The surface that the nanobody covered was an exposed stretch of hydrophobic strand residues, bordered by loops and short helices, on a LytTR family DNA-binding domain-containing protein from Paenibacillus polymyxa. All structures described here were modelled, and every reported change in binding came from calculation rather than from measurement.

The target sequence was: MIEDDHEIFGTEVVEIGELARVGFFKVSDIFFVDIFKPKKNYEVPRFHTKQGIFTVTLTLSDVKEGLPSLTALDGGRLINLKNVDFIEETPYGPIVHFLDTDYTTQMAQRKLKYFRHLVKKEPKIRRNFKEI

The starting nanobody, numbered sequentially and not by an antibody scheme, was: QVQLVESGGGLVQPGGSLRLSCAASGFYVKNVPVNWYRQVPGQGLEWVTSINVEMYNFYADSVKGRFTVSRDNPKSTVSLQMNSLKPEDTGVYYCMAFWAYYLRTIHWGQGTQVTVSS

In the starting model, the binder's framework residues Tyr37 and Leu45 lay against target Phe9 and Val22, while its Trp47 covered Thr11 and Ala20. CDR1 met target Thr57, CDR2 faced a loop bearing Lys39 and Tyr42, and CDR3 reached across Phe9 towards Leu58 and Leu67. Each mutant was built on the running best and compared with it.

The first mutant had aspartate in place of Asn57 in CDR2 and tyrosine in place of Arg104 in CDR3. The asparagine had made no lasting contact, and the arginine only grazed target Ile2, His6 and Gly66. Predicted binding was stronger, and the mutant became the running best. Asp57 formed a salt bridge and a backbone hydrogen bond with target Lys39, while Tyr104 rested on His6 and Leu67 and hydrogen-bonded to the Gly66 backbone. Charge pairing and aromatic packing were both plausible contributors, but could not be separated.

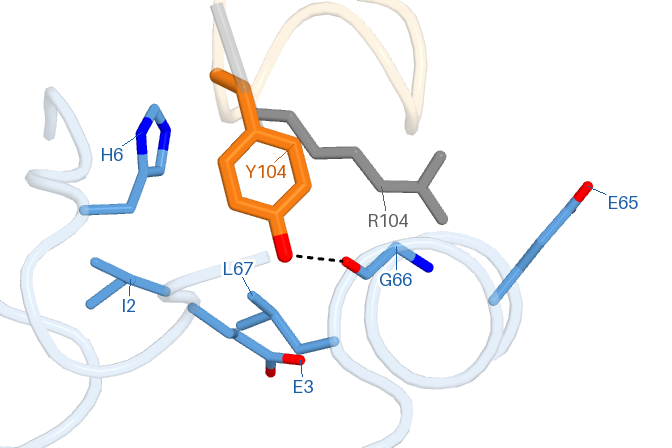
Tyrosine in place of Arg104 near target His6, Gly66 and Leu67, with the old side chain gray, the new one orange and target residues blue. Only one of the repeated predictions is pictured each time, with dashes for its possible hydrogen bonds; the description keeps to bonds found in a majority of the models.

Isoleucine was then put in place of Phe58, a CDR2 residue lying against target Pro38, Lys39 and Tyr42. This mutant was expected to be a stronger binder and was carried forward. Ile58 touched the same residues, and binder Leu45 gained a backbone hydrogen bond with target Val22. The compact branched side chain may have let the binder settle more closely.

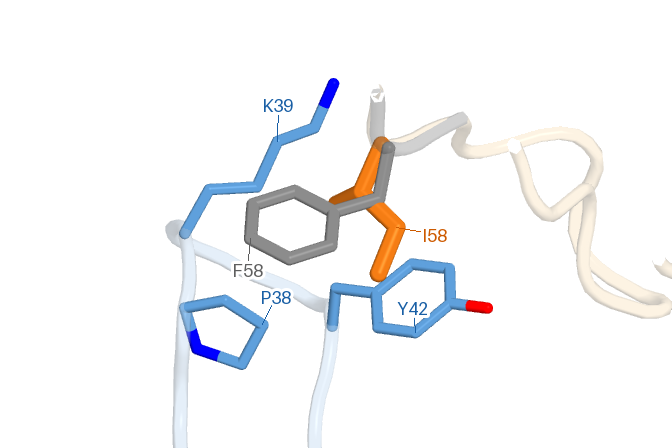
Isoleucine in place of Phe58 beside target Pro38, Lys39 and Tyr42.

Methionine in place of Asn52 lengthened a CDR2 side chain that rested on target Tyr42. Predicted binding was weaker. Met52 reached Thr57 as well as Tyr42, but binder Asp57 lost its salt bridge to Lys39, and Ile58 lost contact with the same lysine. The extra bulk probably displaced CDR2 from the target loop.

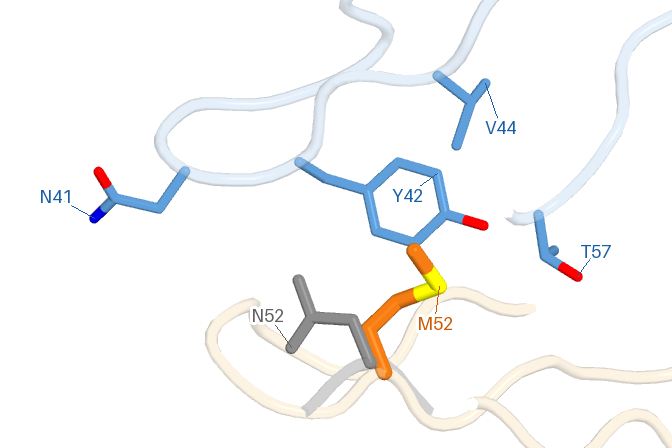
Methionine in place of Asn52 near target Tyr42 and Thr57.

The next mutant combined methionine in place of Ile58 with tyrosine in place of Leu103. The isoleucine had touched target Pro38, Lys39 and Tyr42, and the CDR3 leucine had touched target Leu58, Gly66 and Leu67. The pair was expected to give a weaker binder. Met58 no longer met Lys39, and Tyr103 left the leucine patch for Glu3, perhaps because its ring did not fit there. Either change could have been responsible.

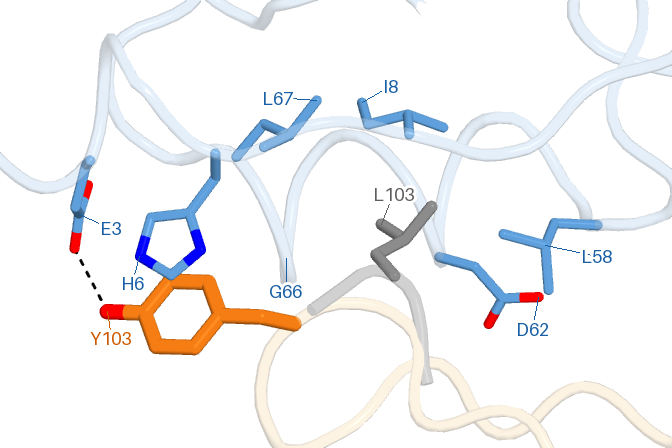
Tyrosine in place of Leu103 among target Glu3, Leu58, Gly66 and Leu67.

Tyrosine in place of Asn35, a CDR1 residue hydrogen-bonded to target Thr57, was tested with histidine in place of Tyr104, which lay on target His6. Predicted binding was far weaker, and the complex could not be modelled reliably. A large ring at position 35 may have crowded Thr57, although the histidine could also have contributed.

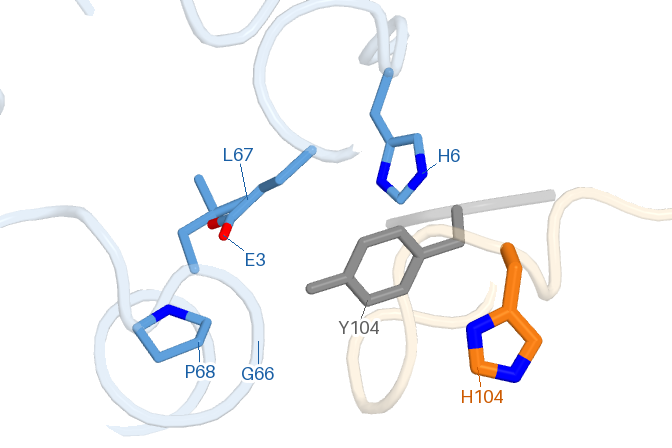
Histidine in place of Tyr104 near target His6, Gly66 and Leu67.

Methionine in place of Asn52, next to target Tyr42, returned together with histidine in place of Pro33, the CDR1 residue resting on target Thr57. The result was expected to be a much weaker binder, with no dependable placement on the target. Since methionine alone had cost less, the histidine probably added to the loss, perhaps by crowding the threonine or altering the shape of CDR1.

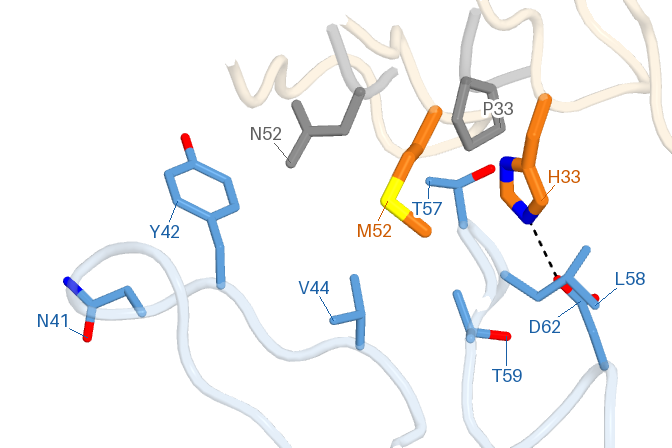
Methionine in place of Asn52 and histidine in place of Pro33 near target Tyr42 and Thr57.

Isoleucine in place of Asn52 was examined alone, again at the contact with target Tyr42. Predicted binding became far weaker, and the binder's position was uncertain. Taken with the methionine result, this suggested that the site had little room for a bulky hydrophobic group, particularly one branching close to the backbone.

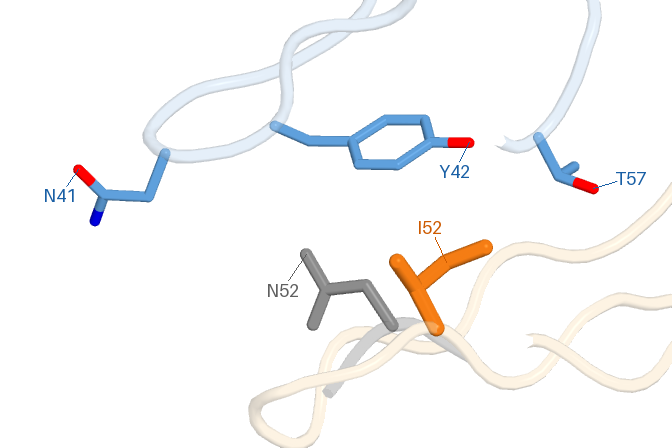
Isoleucine in place of Asn52 beside target Asn41, Tyr42 and Thr57.

In CDR3, leucine was introduced in place of Trp99, which only brushed target Leu58. The mutant was expected to be a much weaker binder and yielded no trustworthy complex. So slight a contact did not explain the loss. The tryptophan may instead have supported the conformation of CDR3 itself.

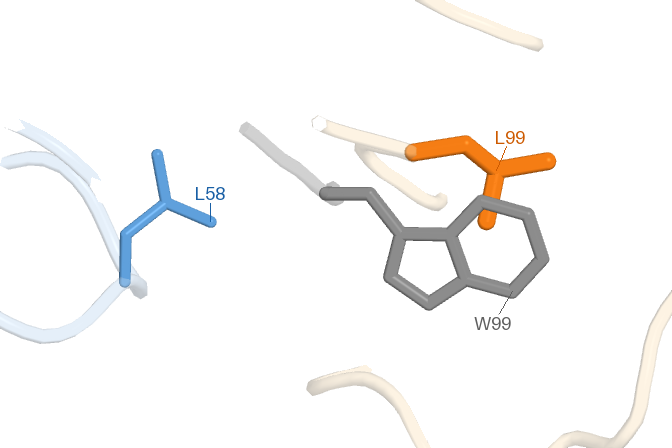
Leucine in place of Trp99 near target Leu58, with the mutant laid onto the earlier design's pose.

Another mutant carried proline in place of Glu54 and arginine in place of Tyr56, both in CDR2. The glutamate had no persistent partner, whereas the tyrosine lay against target Lys39 and Asn41. Predicted binding was far weaker, and no arrangement of the complex was convincing. Arginine would have brought positive charge towards a lysine-bearing loop, and proline could have strained the CDR2 turn.

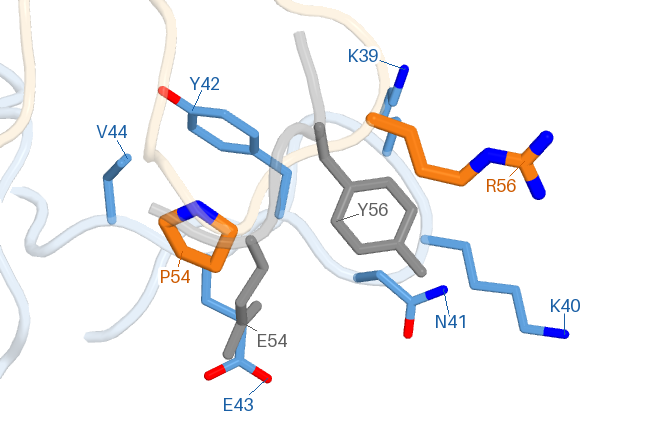
Arginine in place of Tyr56 and proline in place of Glu54 near target Lys39, Lys40 and Asn41, laid onto the earlier design's pose.

Serine in place of Leu103 shortened the side chain that met target Leu58, Gly66 and Leu67. This substitution alone was expected to produce a much weaker binder, and the model gave it no secure position. A small hydroxyl-bearing residue was presumably a poor partner for this hydrophobic patch, or changed how CDR3 folded over it.

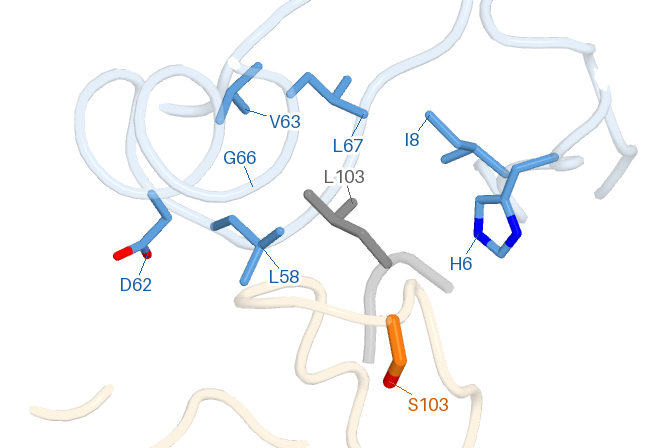
Serine in place of Leu103 near target Leu58, Gly66 and Leu67, laid onto the earlier design's pose.

Valine in place of Pro33 was paired with tyrosine in place of Phe98 in CDR3, residues that had contacted target Thr57 and Leu58, respectively. Weaker binding was predicted. Val33 stayed on Thr57, and Tyr98 touched Val56 and Leu58 while hydrogen-bonding to the Phe9 backbone. However, binder Leu45 lost its backbone bond to Val22, and Ala100 parted from target Asp62. The new bond may have come at the price of a shifted fit.

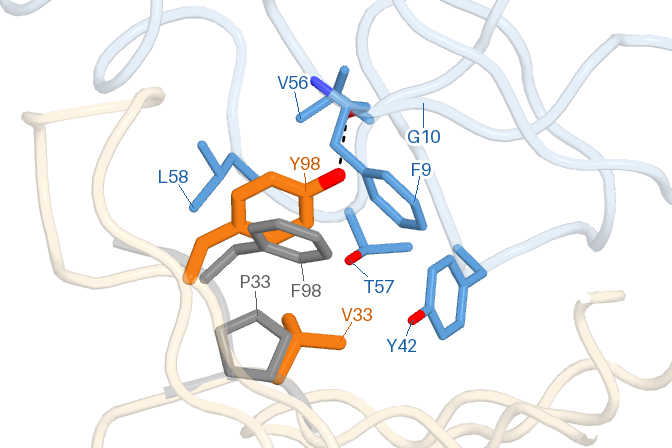
Tyrosine in place of Phe98 and valine in place of Pro33 near target Phe9, Val56, Thr57 and Leu58.

With serine in place of Tyr104, the ring lying on target His6 was removed. The mutant was expected to be a weaker binder. Ser104 still touched His6 and even hydrogen-bonded to it, but the backbone bond between binder Leu45 and target Val22 disappeared. A small polar contact apparently could not substitute for the broad face of the tyrosine.

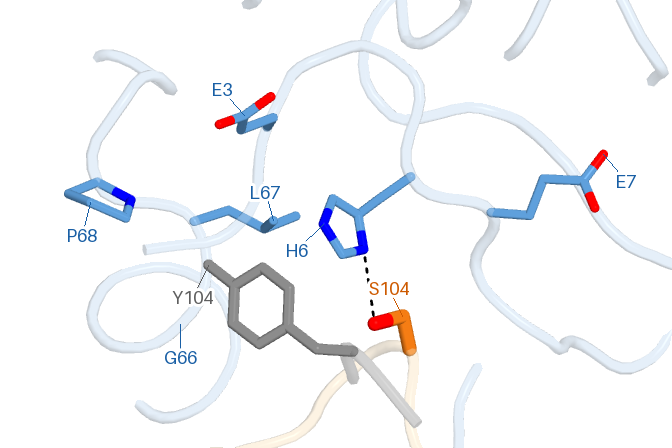
Serine in place of Tyr104 beside target His6, Gly66 and Leu67.

Glutamine in place of Phe98 and proline in place of Leu103 together altered CDR3 at both its contacts with target Leu58, the latter residue having also covered Gly66 and Leu67. Predicted binding was essentially unchanged, and the running best was retained. Pro103 made no lasting contact, but Gln98 hydrogen-bonded to Thr57, binder Ala100 moved onto target Leu58, and Tyr104 bonded to the Phe9 backbone. These gains may have offset the lost packing, so a contact from position 103 seemed dispensable if the loop rearranged.

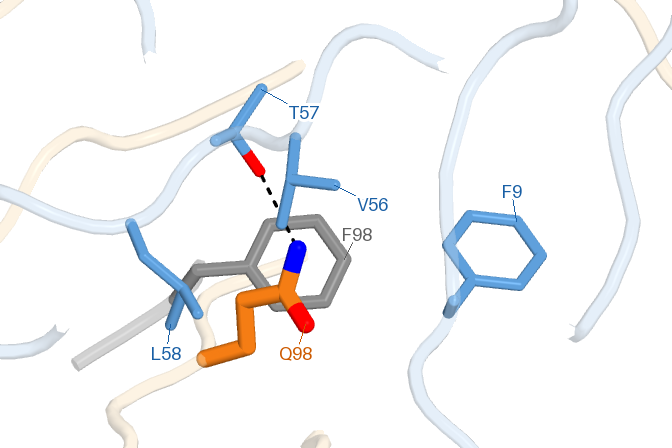
Glutamine in place of Phe98 beside target Val56, Thr57 and Leu58.

Tryptophan in place of Tyr56 was combined with lysine in place of Ile106. The tyrosine had rested on target Lys39 and Asn41, and the CDR3 isoleucine on target Phe9 and Phe24. A much weaker binder was predicted. Trp56 lay on Asn41 and Tyr42, and both it and binder Ile58 were out of contact with Lys39. Lys106 kept Phe9 but lost Phe24. A loosened hold on the lysine loop and a charge beside aromatic residues were both possible causes.

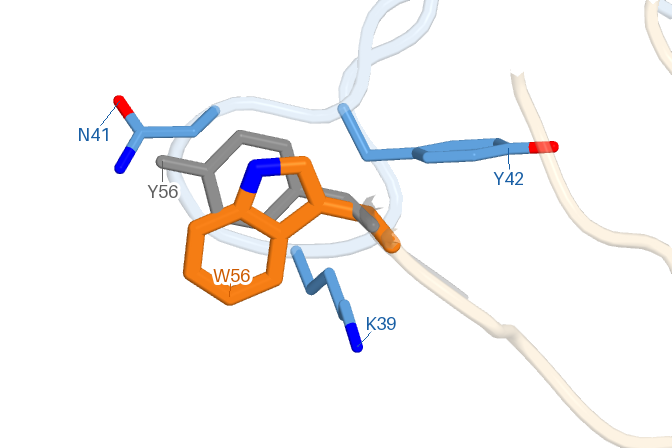
Tryptophan in place of Tyr56 beside target Lys39, Asn41 and Tyr42.

A further CDR2 mutant had phenylalanine in place of Ser50, which lightly touched target Tyr42 and Thr57, and threonine in place of Tyr56, which met Lys39 and Asn41. Predicted binding was weaker. Phe50 pressed against Tyr42 and Thr57, while binder Asn35 lost its packing on Thr57, and Thr56 touched Lys39 and Tyr42 but not Asn41. The added ring may have crowded its neighbour, or the threonine may have covered too little of the loop.

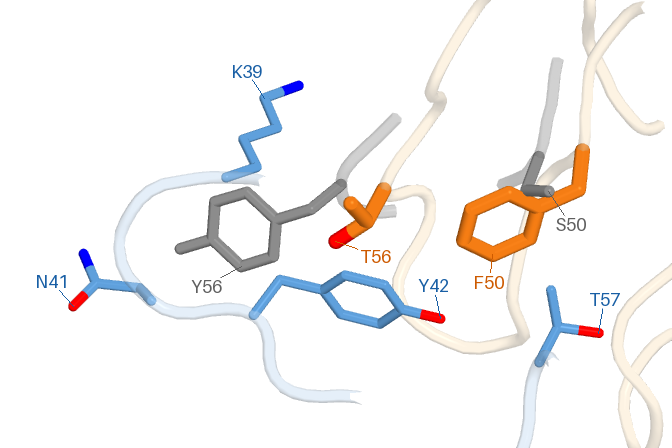
Threonine in place of Tyr56 and phenylalanine in place of Ser50 near target Lys39, Asn41, Tyr42 and Thr57.

Tyrosine in place of Phe98, at target Leu58, was revisited with glutamate in place of Tyr104, at target His6. This mutant was expected to be a far weaker binder, and its docking was unresolved. Losing the ring at position 104 had already been costly, and a charge near Leu67 may have been worse, though the share due to Tyr98 was unknown.

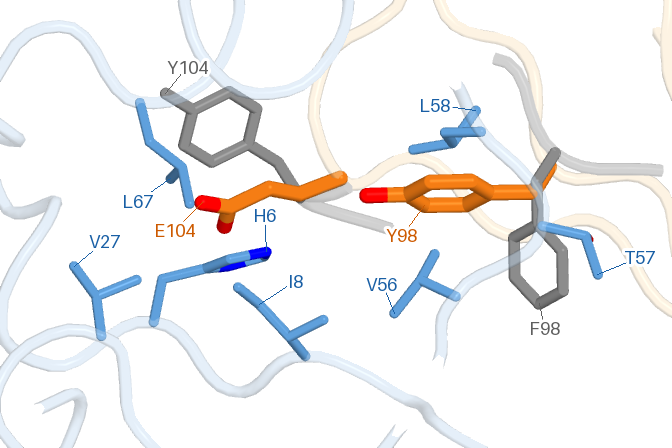
Tyrosine in place of Phe98 and glutamate in place of Tyr104 near target His6, Leu58 and Leu67, laid onto the earlier design's pose.

Serine in place of Asn52, against target Tyr42, was joined by isoleucine in place of Leu103, against target Leu58, Gly66 and Leu67. Predicted binding was stronger, and this mutant became the running best. Ser52 kept its contact with Tyr42, and Ile103 exchanged Gly66 for Ile8 while holding both leucines. The gain came despite lost contacts elsewhere, including the backbone bond from binder Leu45 to target Val22, which was therefore not essential. Less bulk at position 52 and a better hydrophobic fit at 103 were both reasonable explanations, but neither was isolated.

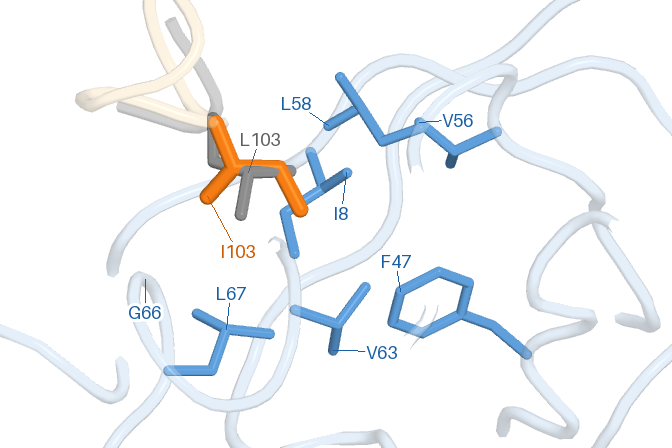
Isoleucine in place of Leu103 among target Ile8, Leu58 and Leu67.

On this background, isoleucine was put in place of Phe98, which lay on target Val56 and Leu58, and asparagine in place of Tyr102, a CDR3 residue with no stable contact. The mutant was expected to bind about as well and was not carried forward. Ile98 only skimmed Leu58, Asn102 remained free of the target, and binder Ala100 regained target Asp62. An aromatic ring thus appeared unnecessary at either position in this combination.

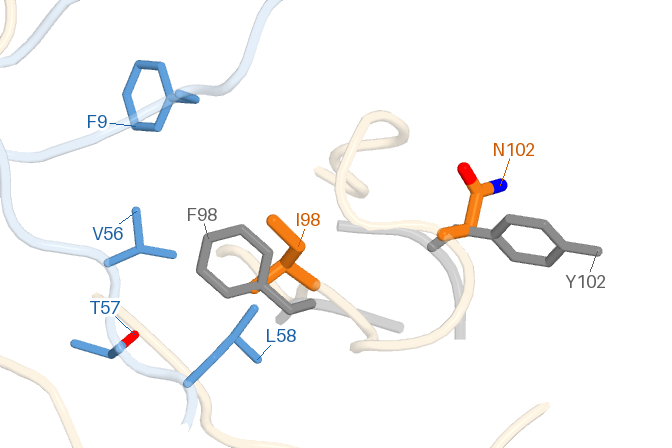
Isoleucine in place of Phe98 and asparagine in place of Tyr102, with target Val56, Thr57 and Leu58.

The best design overall carried Ser52, Asp57, Ile58, Ile103 and Tyr104. It was expected to be a far stronger binder than the starting nanobody, and its interface was modelled with confidence.

Its sequence was: QVQLVESGGGLVQPGGSLRLSCAASGFYVKNVPVNWYRQVPGQGLEWVTSISVEMYDIYADSVKGRFTVSRDNPKSTVSLQMNSLKPEDTGVYYCMAFWAYYIYTIHWGQGTQVTVSS

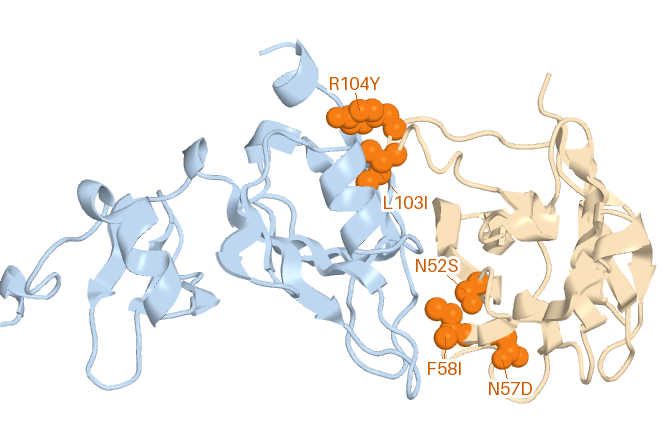
The whole final complex, with the target pale blue, the binder pale orange and the side chains that differ from the start as orange spheres.

The predictions favored a binder that kept a hydrophobic cover over target Phe9, Ala20 and Val22, supplied by Tyr37, Leu45, Trp47, Met96, Ile106 and Trp108, although most of these were never varied. At the target loop from Pro38 to Tyr42, they favored a small residue at binder position 52, tyrosine at 56, an acidic partner for Lys39 at 57 and isoleucine at 58. In CDR3, they favored a branched aliphatic residue at 103 against target Ile8, Leu58 and Leu67, tyrosine at 104 against His6, Val27 and Leu67, and retention of Trp99, while position 98 was more permissive. The clearest substitutions to avoid were bulky hydrophobic residues at 52, leucine at 99 and serine at 103 or 104. Paired substitutions also argued, less firmly, against large rings near target Thr57, where binder Asn35 made its hydrogen bond, and against positive charge at 56 or 106.